# Mutating an antibody Fv against an XRE-family helix-turn-helix domain

The starting design was an antibody Fv modelled across the helices and a connecting loop of an XRE-family HTH domain, from a DNA-binding transcriptional regulator of the Terrabacteria group. Every structure and binding effect here is a computed estimate, presumably reasonable but never measured.

Target sequence: MNNSLRAIRKSKGVTQAFISRELGYSYPSGYANIEMGRVKLSLHNAMKIAEILNVDVEDIFFDDELHTKGKKNNSA

Starting design: VH: QVQLVQSGAEVKKPGASVKVSCKAFGYNLLLRSIHWVRQAPGQGLEWVGWIRFYTGNTNYAQKFQGRVTMTRDTSISTAYMELSRLRSDDTAVYYCARFAILDSRGYIWGQGTMVTVSS VL: DIQMTQSPSSVSASVGDRVTIACRASESVSFLLNWYQQRPGKAPQLLIYAASNLHSGVPSRFSGSGSGTDFTLTINSLQPEDFATYYCQQTLPGPYTFGGGTKLEIK

Co-folded model of the target and the binder:
Amino acid sequence: MNNSLRAIRKSKGVTQAFISRELGYSYPSGYANIEMGRVKLSLHNAMKIAEILNVDVEDIFFDDELHTKGKKNNSA
Amino acid sequence: QVQLVQSGAEVKKPGASVKVSCKAFGYNLLLRSIHWVRQAPGQGLEWVGWIRFYTGNTNYAQKFQGRVTMTRDTSISTAYMELSRLRSDDTAVYYCARFAILDSRGYIWGQGTMVTVSS
Amino acid sequence: DIQMTQSPSSVSASVGDRVTIACRASESVSFLLNWYQQRPGKAPQLLIYAASNLHSGVPSRFSGSGSGTDFTLTINSLQPEDFATYYCQQTLPGPYTFGGGTKLEIK
């Protein structure tokens, strides 16, 4: 699960359906699977998503899931 | 490890321009934005704008539209801010910075560049 | 642009006191609110990011709270080294707007 990506998307008020369409998917599940971690986030898609959300690629691409797992499990 | 190193202090006359550089060491900035923030003596922090390093896209504070130009040279990991038609109230320390959103290790400030505008 | 209003603009307090600084956004910024400490002659240093997360190495006497438009920075048991100016910063829209600052003076 890509927690950083989800948190940023929600904070920007952007729907999964909107991002999925902008990425060229026919259905919202295209993007939803990326956000859930079922499909790996490619650099290409990360660059497009970062433009949609108006954030830096490193805010969403560094695989916050790996960082979040360590951070949440390693809270001090 | 990651450092932002800025060019030296500048003294300018009203009406001139100044160009401040900000060079990154340790890691490349390709996937990041560089922000510029200034602080007049005894005053608060004022956001000037950002440049997205890999695209060159910019976003400027409304106050600076038409007077500020931000550029970058990806080959030497350097960002630039140029402020034109200087006046005395542009006297300030100018900082470049990286601002992350959810990763506190991505918050890095340059040492600041004093720009003095005096007649 | 979203405007950030800090209050108070200055506060005097004694060592050991509890100090609370407020930051209000003109529009919701969700949880995307940072706090910085700045000592004279130095660049600002991050204290808190995303409303309530302490930056590495920041003492636990600092805490942040709030979401939407109303945020607070709290310093419990004020120490002499906490004499500084504090700024909030929103990071939601493209512009990363700062509050006007709160100068903390130790009596």
């Amino acid at each position: 699960m890509n927690n950083s990506l989800r948190a940023i998307r929600k904070s920007k008020g952007v729907t999964q359906a909107f991002i999925s369409r902008e990425l060229g998917y026919s259905y919202p599940s295209g993007y939803a699977n990326i956000e859930m971690g079922r499909v790996k986030l490619s650099l290409h898609n990360a660059m497009k998503i970062a433009e949609i959300l108006n954030v830096d690629v490193e805010d969403i691409f560094f695989d916050d899931e790996l960082h979040t797992k360590g951070k949440k499990n390693n809270s001090a | 490890q990651v450092q932002l190193v800025q060019s030296g202090a500048e003294v300018k006359k009203p009406g001139a321009s100044v160009k401040v550089s900000c060079k990154a060491f340790g890691y490349n900035l390709l996937l990041r934005s560089i922000h510029w923030v200034r602080q007049a003596p005894g005053q608060g922090l004022e956001w000037v704008g950002w440049i997205r390093f890999y695209t060159g896209n910019t976003n400027y504070a409304q106050k600076f539209q038409g007077r500020v130009t931000m550029t970058r040279d990806t080959s030497i990991s350097t960002a630039y801010m140029e402020l034109s038609r200087l006046r005395s109230d542009d006297t300030a320390v100018y900082y470049c910075a990286r601002f992350a959103i959810l990763d506190s290790r991505g918050y890095i400030w340059g040492q600041g560049t004093m720009v003095t505008v005096s007649s | 642009d979203i405007q950030m209003t800090q209050s108070p603009s200055s506060v005097s307090a004694s060592v050991g006191d509890r100090v609370t600084i407020a930051c209000r956004a003109s529009e919701s910024v969700s949880f995307l609110l940072n706090w910085y400490q700045q000592r004279p002659g130095k660049a600002p240093q991050l204290l808190i990011y995303a409303a309530s997360n302490l930056h590495s190495g920041v003492p636990s006497r600092f805490s942040g709270s709030g979401s939407g438009t109303d945020f607070t920075l709290t310093i419990n048991s004020l120490q002499p080294e906490d004499f500084a100016t504090y700024y909030c910063q929103q990071t939601l829209p493209g512009p990363y707007t700062f509050g006007g600052g709160t100068k903390l003076e130790i009596k």

Numbering runs sequentially along each chain rather than by an antibody scheme. The heavy chain surrounded an acidic stretch of the target: heavy-chain Arg32 formed salt bridges with Asp56, Glu58 and Asp59, while heavy-chain Ser33 and Arg52 converged on Asp56. Heavy-chain Leu31 lay along target Val57 and Glu58, and heavy-chain Ile101 and Leu102 covered target Ile8. The light chain rested against target Ala7, Ser11 and Lys12. This was the first reference, the best design so far, on which new mutations were made and judged.

## 1. Heavy-chain p.Ser33Lys

For heavy-chain p.Ser33Lys, predicted binding to the target was lower. Serine had hydrogen-bonded to target Asp56 through both backbone and side chain. Losing the hydroxyl may have mattered, but the mutant could not be placed reliably.

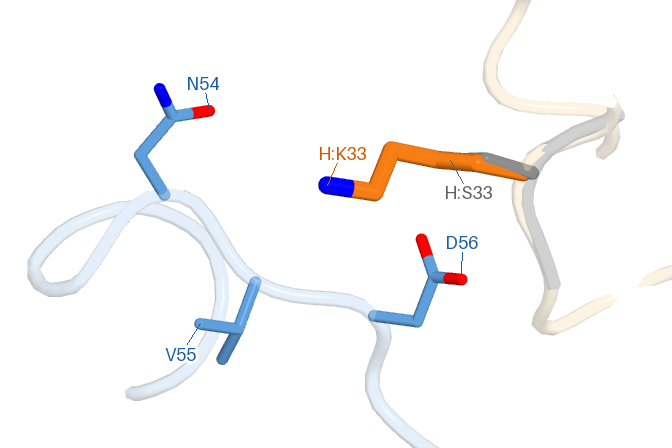
Heavy-chain p.Ser33Lys laid onto the reference pose, with the old side chain gray, the new one orange, and target Asn54, Val55 and Asp56 blue. Each close-up shows one of several predicted models, with close polar atoms joined by dashes; some don't hold up in repeat predictions, and the text doesn't count them.

## 2. Heavy-chain p.Ser33Thr + p.Leu102Ile + light-chain p.Leu32Thr

Where heavy-chain p.Ser33Thr + p.Leu102Ile + light-chain p.Leu32Thr were made, predicted affinity slipped. The original residues had touched target Asp56, Ser4 and Ile8, and Ser11, respectively. All the replacements branch at the beta carbon, which can disturb a close fit, but no dependable complex emerged to test that idea.

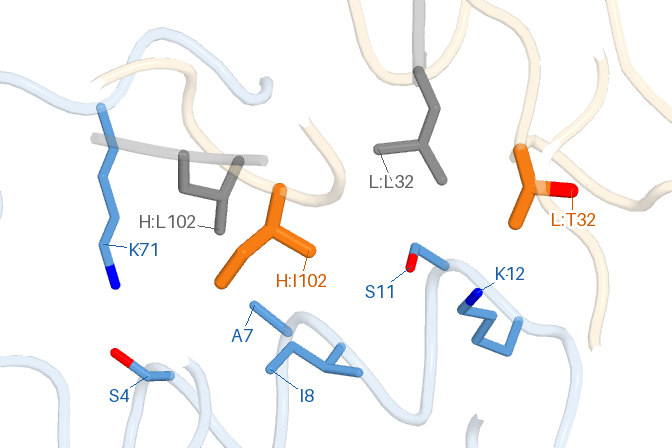
Heavy-chain p.Leu102Ile + light-chain p.Leu32Thr near target Ser4, Ile8 and Ser11.

## 3. Heavy-chain p.Leu31Tyr

Heavy-chain p.Leu31Tyr left the Fv a stronger binder in the prediction. Leucine had lain against target Val57 and Glu58 and bonded to their backbone. Tyrosine kept the packing, without those bonds in this model, and reached target Leu43 and Leu66, so covering more nonpolar surface probably helped. Heavy-chain Tyr27 also met target His67. This design became the reference.

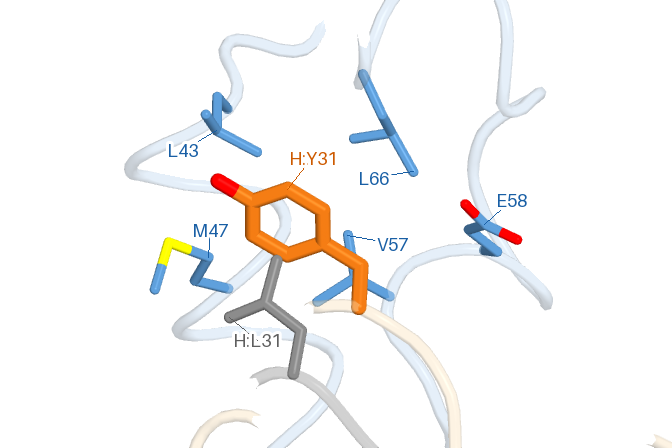
Heavy-chain p.Leu31Tyr among target Leu43, Met47, Val57, Glu58 and Leu66.

## 4. Light-chain p.Ser30Arg

For light-chain p.Ser30Arg, computed binding was lower. Serine had rested on target Ser11, whereas arginine bonded to the backbone of target Lys10 and Ser11 and lay over Lys12 and Gly13. Losses elsewhere may have outweighed this, including heavy-chain Ile101's backbone bond to target Asp59 and heavy-chain Tyr31's contact with target Glu58.

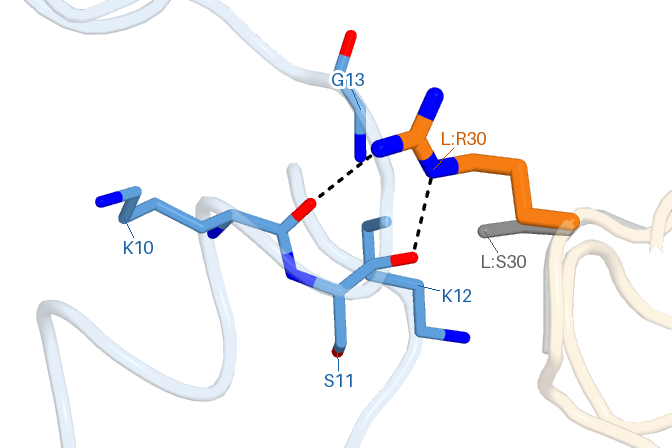
Light-chain p.Ser30Arg beside target Lys10 to Gly13, with the reference laid onto the new pose.

## 5. Heavy-chain p.Ile101Leu + light-chain p.Gly94Asp

Where heavy-chain p.Ile101Leu + light-chain p.Gly94Asp were made, modelled affinity climbed. Leucine retained isoleucine's packing against target Ile8, Val55 and Asp59, though not its backbone bond to Asp59. Aspartate hydrogen-bonded to target Asn54, which glycine had only grazed. The Fv resettled, and heavy-chain Arg98 took over the salt bridges to target Asp56 and Asp59 from heavy-chain Arg32. Either mutation could have been responsible, and both entered the reference.

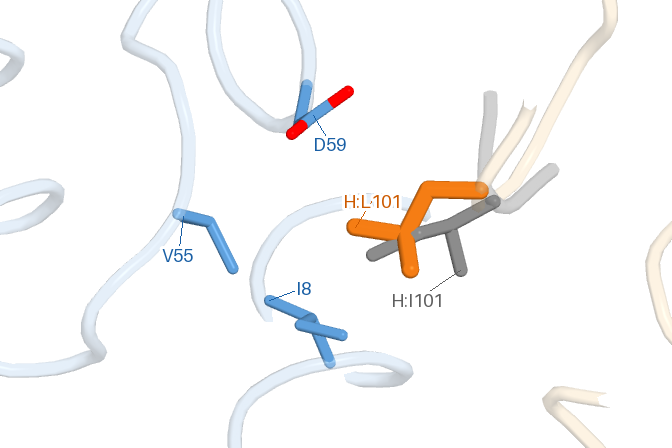
Heavy-chain p.Ile101Leu with target Ile8, Val55 and Asp59.

## 6. Heavy-chain p.Tyr31His + p.Tyr54Phe + light-chain p.Leu32Phe

Heavy-chain p.Tyr31His + p.Tyr54Phe + light-chain p.Leu32Phe left a much weaker predicted binder. Histidine only skimmed the target, giving up tyrosine's hold on Leu43, Val57 and Glu58, and heavy-chain Phe54 came away from target Met47. Light-chain Phe32 reached target Ser4 and Ile8 as the Fv moved. The lost heavy-chain packing was a plausible cause, although no mutation was isolated.

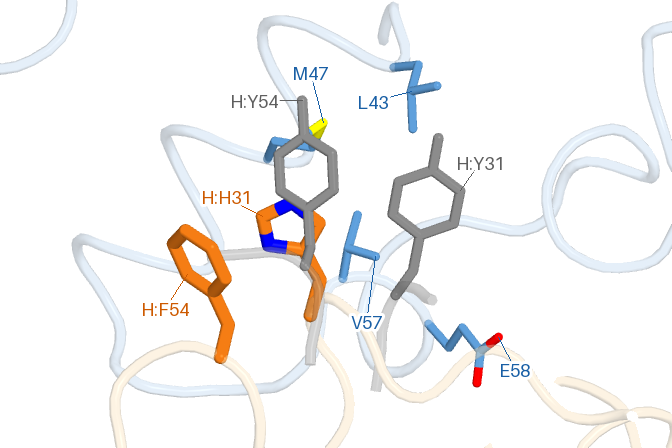
Heavy-chain p.Tyr31His + p.Tyr54Phe with target Leu43, Met47, Val57 and Glu58.

## 7. Heavy-chain p.Tyr31Phe + light-chain p.Pro93Phe

For heavy-chain p.Tyr31Phe + light-chain p.Pro93Phe, predicted binding was about steady. Heavy-chain Phe31 covered target Leu43 and Val57 as tyrosine had, along with Met47 and Leu66, suggesting that the ring mattered more than the hydroxyl. Light-chain Phe93 added a contact with target Lys12. Neither mutation was carried forward.

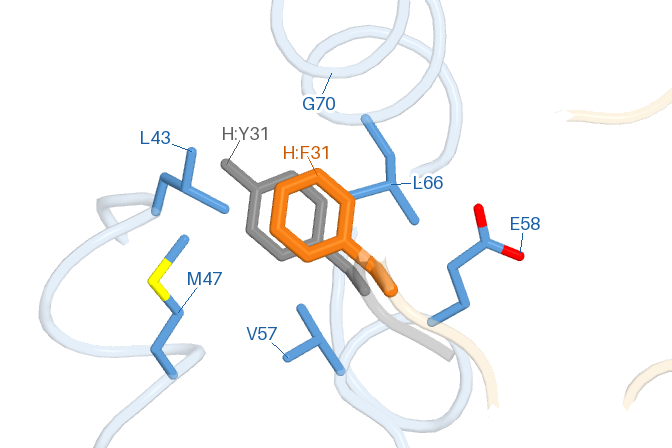
Heavy-chain p.Tyr31Phe among target Leu43, Met47, Val57 and Leu66.

## 8. Heavy-chain p.Gly26Asp + p.Arg52Asn

Where heavy-chain p.Gly26Asp + p.Arg52Asn were made, computed affinity fell sharply. The glycine had made no lasting contact, but the arginine had hydrogen-bonded to target Asn54 and Val55 and paired with Asp56. The mutant's placement was uncertain. Removing those bonds while making the Fv more negative presumably suited this acidic site poorly.

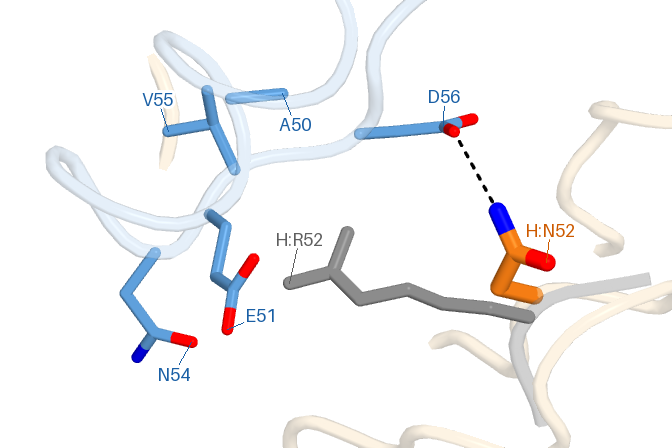
Heavy-chain p.Arg52Asn near target Glu51, Asn54, Val55 and Asp56.

## 9. Heavy-chain p.Arg105Pro + light-chain p.Phe31Ile

Heavy-chain p.Arg105Pro + light-chain p.Phe31Ile left the Fv a weaker binder in the model. Proline lost arginine's contact with target Phe62, while the light-chain position stayed marginal. The Fv moved, separating heavy-chain Leu102 from target Ser4 and breaking light-chain Ser30's hydrogen bond to target Ser11. Proline may have reshaped CDR-H3.

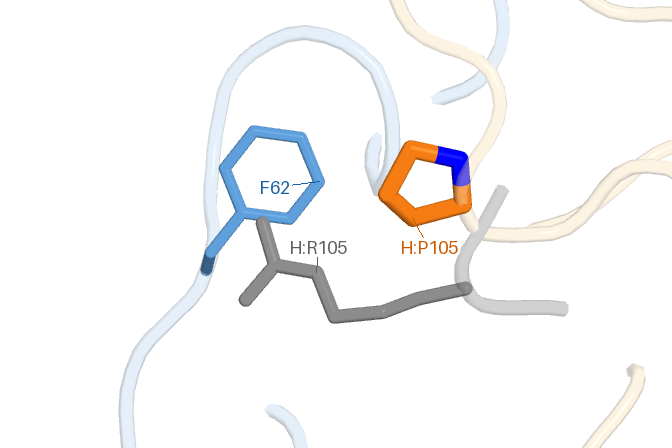
Heavy-chain p.Arg105Pro with target Phe62.

## 10. Heavy-chain p.Ser33Tyr + light-chain p.Ser30Gln + p.Leu92Trp

For heavy-chain p.Ser33Tyr + light-chain p.Ser30Gln + p.Leu92Trp, expected binding was far lower. The serines had hydrogen-bonded to target Asp56 and Ser11, respectively, and the leucine had engaged target Ser11 and Lys12. Enlarging them together may have crowded the interface, though there was no trustworthy structure to confirm it.

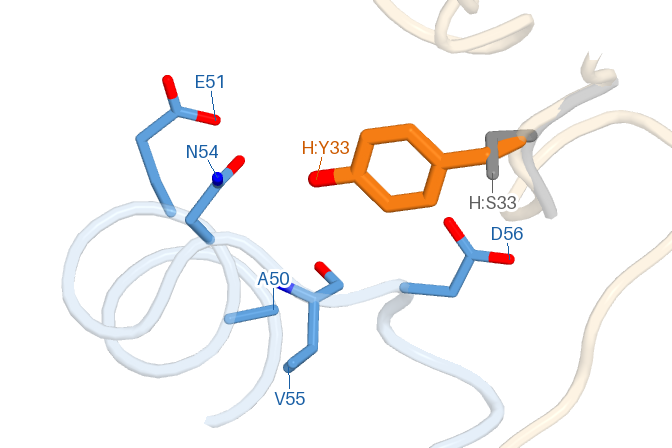
Heavy-chain p.Ser33Tyr laid onto the reference pose, near target Asn54, Val55 and Asp56.

## 11. Heavy-chain p.Arg105Lys + p.Tyr107Leu + light-chain p.Leu92Phe

Where heavy-chain p.Arg105Lys + p.Tyr107Leu + light-chain p.Leu92Phe were made, predicted affinity slipped. Lysine lost the contact with target Phe62, heavy-chain position 107 stayed off the target, and phenylalanine kept target Lys12 but released Ser11. The cost may have been indirect, since heavy-chain Arg98 lost its salt bridges to target Asp56 and Asp59.

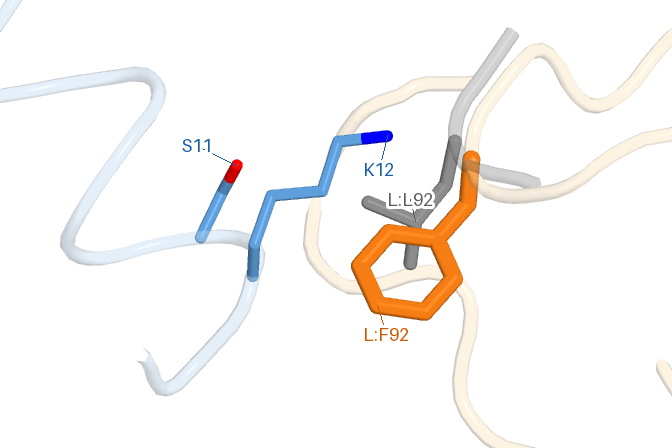
Light-chain p.Leu92Phe beside target Ser11 and Lys12.

## 12. Heavy-chain p.Arg98Trp

Heavy-chain p.Arg98Trp left a weaker predicted binder. Arginine had bridged target Asp56 and Asp59, whereas neutral tryptophan found no consistent partner. Because this mutation came alone, it gave fairly direct support for a positive charge facing those carboxylates.

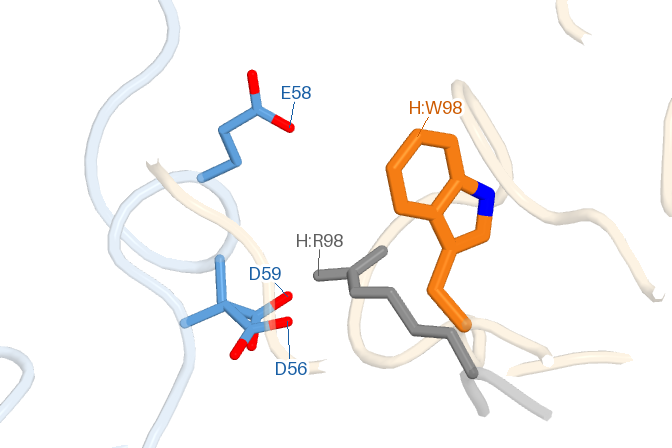
Heavy-chain p.Arg98Trp with target Asp56, Glu58 and Asp59.

## 13. Heavy-chain p.Ser33Arg + p.Thr55Asn + p.Phe99Pro

For heavy-chain p.Ser33Arg + p.Thr55Asn + p.Phe99Pro, modelled binding was higher. Arginine kept serine's backbone bond to target Asp56, added a salt bridge to it, lay along Val55 and hydrogen-bonded to Asn54. Asparagine bonded to target Glu51, which threonine had not engaged. Heavy-chain Tyr54 and Arg52 also took up that glutamate, the latter giving up its bridge to target Asp56.

Heavy-chain position 99 made no lasting contact before or after. Arginine's guanidinium offers more hydrogen bonds than the lysine of design 1, which might explain their different outcomes, but so might the accompanying mutations. All three entered the reference.

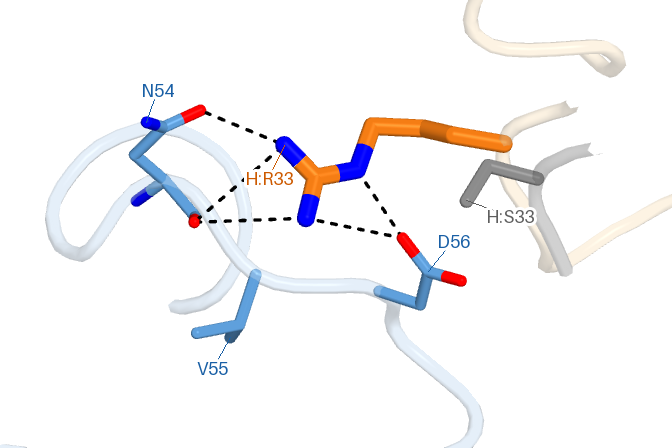
Heavy-chain p.Ser33Arg with target Asn54, Val55 and Asp56.

## 14. Heavy-chain p.Asn57Ser

Where heavy-chain p.Asn57Ser was made, computed affinity was roughly preserved. Asparagine had only brushed target Glu51, and serine stood clear. Heavy-chain Arg52 lost its salt bridge to that glutamate at little apparent cost. The reference stayed unchanged.

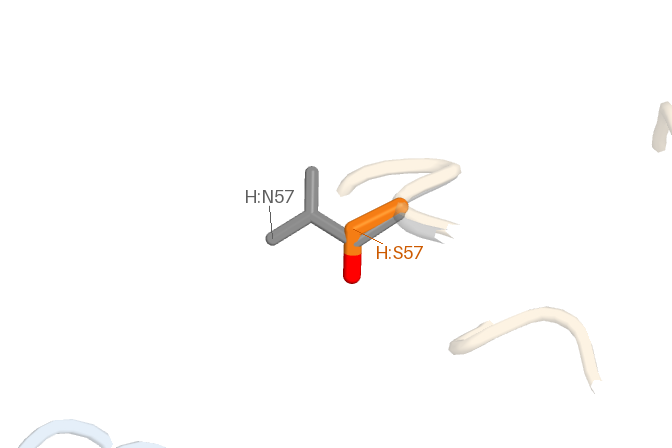
Heavy-chain p.Asn57Ser, with the reference laid onto the new pose and no target residue near enough to draw.

## 15. Heavy-chain p.Ala100Gly + light-chain p.Leu33Phe

Heavy-chain p.Ala100Gly + light-chain p.Leu33Phe left a far weaker binder in the prediction. Neither original residue had consistently touched the target, and the mutant's position was unresolved, so contacts did not explain the result. A looser CDR-H3 or disturbed packing beneath CDR-L1 was possible.

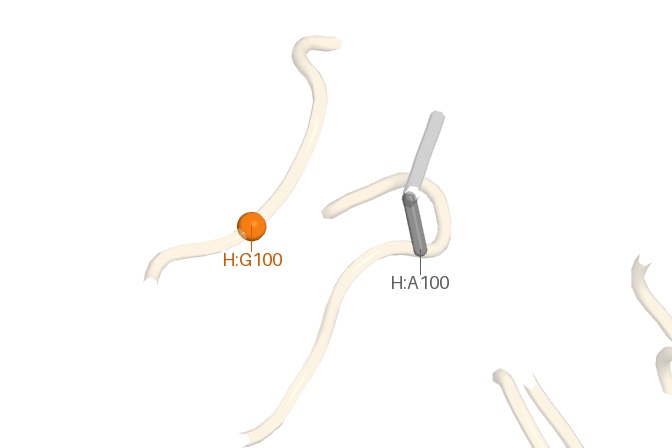
Heavy-chain p.Ala100Gly laid onto the reference pose, with no target residue near enough to draw.

## 16. Heavy-chain p.Tyr107His + light-chain p.Leu92Phe + p.Pro93Ala

For heavy-chain p.Tyr107His + light-chain p.Leu92Phe + p.Pro93Ala, expected binding was essentially steady. Phenylalanine preserved leucine's packing and backbone bond with target Lys12. It released target Ser11, but light-chain Phe31 picked that residue up, perhaps compensating. The other mutated positions remained off the target, and the reference was kept.

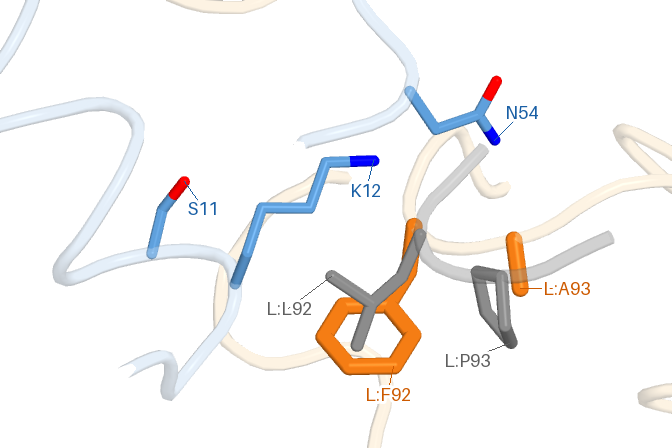
Light-chain p.Leu92Phe + p.Pro93Ala near target Ser11, Lys12 and Asn54.

## 17. Heavy-chain p.Arg32Glu + light-chain p.Leu92Phe

Where heavy-chain p.Arg32Glu + light-chain p.Leu92Phe were made, predicted affinity dropped steeply. Arginine had leaned on target Glu58. Glutamate made new hydrogen bonds but put a negative charge beside target Asp56 and Glu58. The Fv moved, and heavy-chain Tyr31 lost its backbone bonds to target Val57 and Glu58. Repulsion was the likelier cause, since the phenylalanine retained leucine's contacts and had been tolerated in design 16.

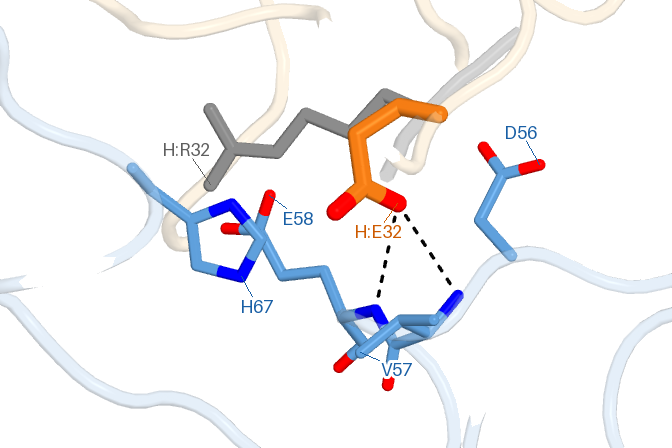
Heavy-chain p.Arg32Glu near target Asp56, Val57, Glu58 and His67, with the reference laid onto the new pose.

## 18. Heavy-chain p.Arg33Gly + light-chain p.Leu92Asp

Heavy-chain p.Arg33Gly + light-chain p.Leu92Asp left a much weaker binder in the model. Glycine removed the side chain spanning target Asn54 to Asp56, and aspartate replaced a nonpolar contact with target Ser11 and Lys12. Either could have hurt, and the complex was too uncertain to distinguish them.

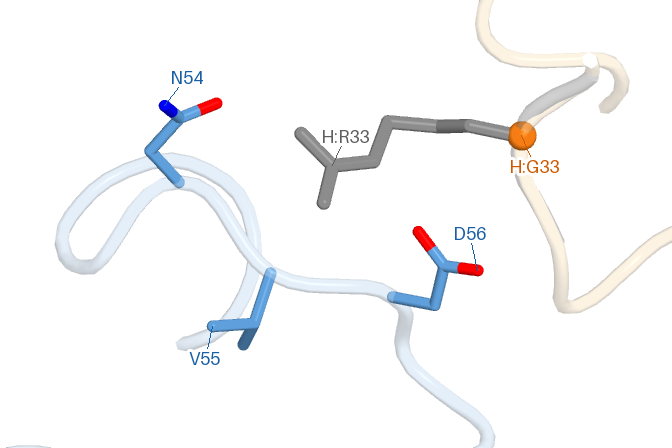
Heavy-chain p.Arg33Gly laid onto the reference pose, with target Asn54, Val55 and Asp56.

## The final design and what the target favors

Design 13 was the best overall, with a confidently modelled interface and predicted binding far better than at the start. It carried heavy-chain p.Leu31Tyr + p.Ser33Arg + p.Thr55Asn + p.Phe99Pro + p.Ile101Leu + light-chain p.Gly94Asp.

Final design: VH: QVQLVQSGAEVKKPGASVKVSCKAFGYNLLYRRIHWVRQAPGQGLEWVGWIRFYNGNTNYAQKFQGRVTMTRDTSISTAYMELSRLRSDDTAVYYCARPALLDSRGYIWGQGTMVTVSS VL: DIQMTQSPSSVSASVGDRVTIACRASESVSFLLNWYQQRPGKAPQLLIYAASNLHSGVPSRFSGSGSGTDFTLTINSLQPEDFATYYCQQTLPDPYTFGGGTKLEIK

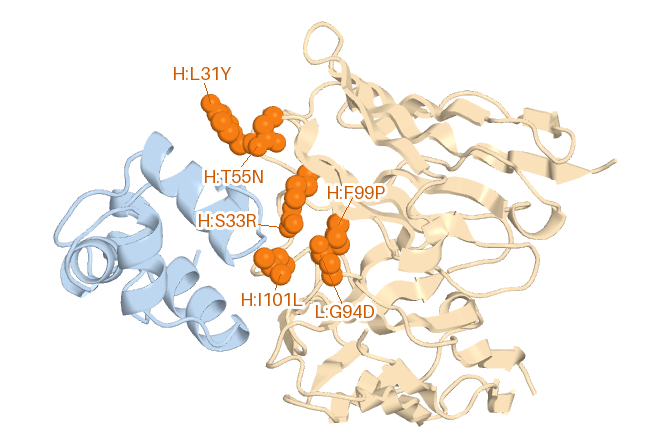
The final complex, with the target pale blue, the Fv pale orange and side chains that differ from the start as orange spheres.

The predictions favored positive charge facing target Glu51, Asp56, Glu58 and Asp59, supplied by arginines at heavy-chain 32, 33, 52 and 98. They also favored tyrosine or phenylalanine at heavy-chain 31, over target Leu43, Met47 and Val57. Leucines at heavy-chain 101 and 102 covered target Ile8, and leucine or phenylalanine at light-chain 92 met target Lys12. Hydrogen-bonding groups completed the interface, though their separate contributions were unresolved: heavy-chain Tyr54 and Asn55 for target Glu51, light-chain Asp94 for target Asn54, and light-chain Ser30 for target Ser11.

The predictions argued against acidic or neutral replacements for those arginines, against lysine as a lone change at heavy-chain 33, and against arginine at light-chain 30. They also favored caution at heavy-chain Ala100 and light-chain Leu33, whose joint replacement was very costly even though neither held the target directly.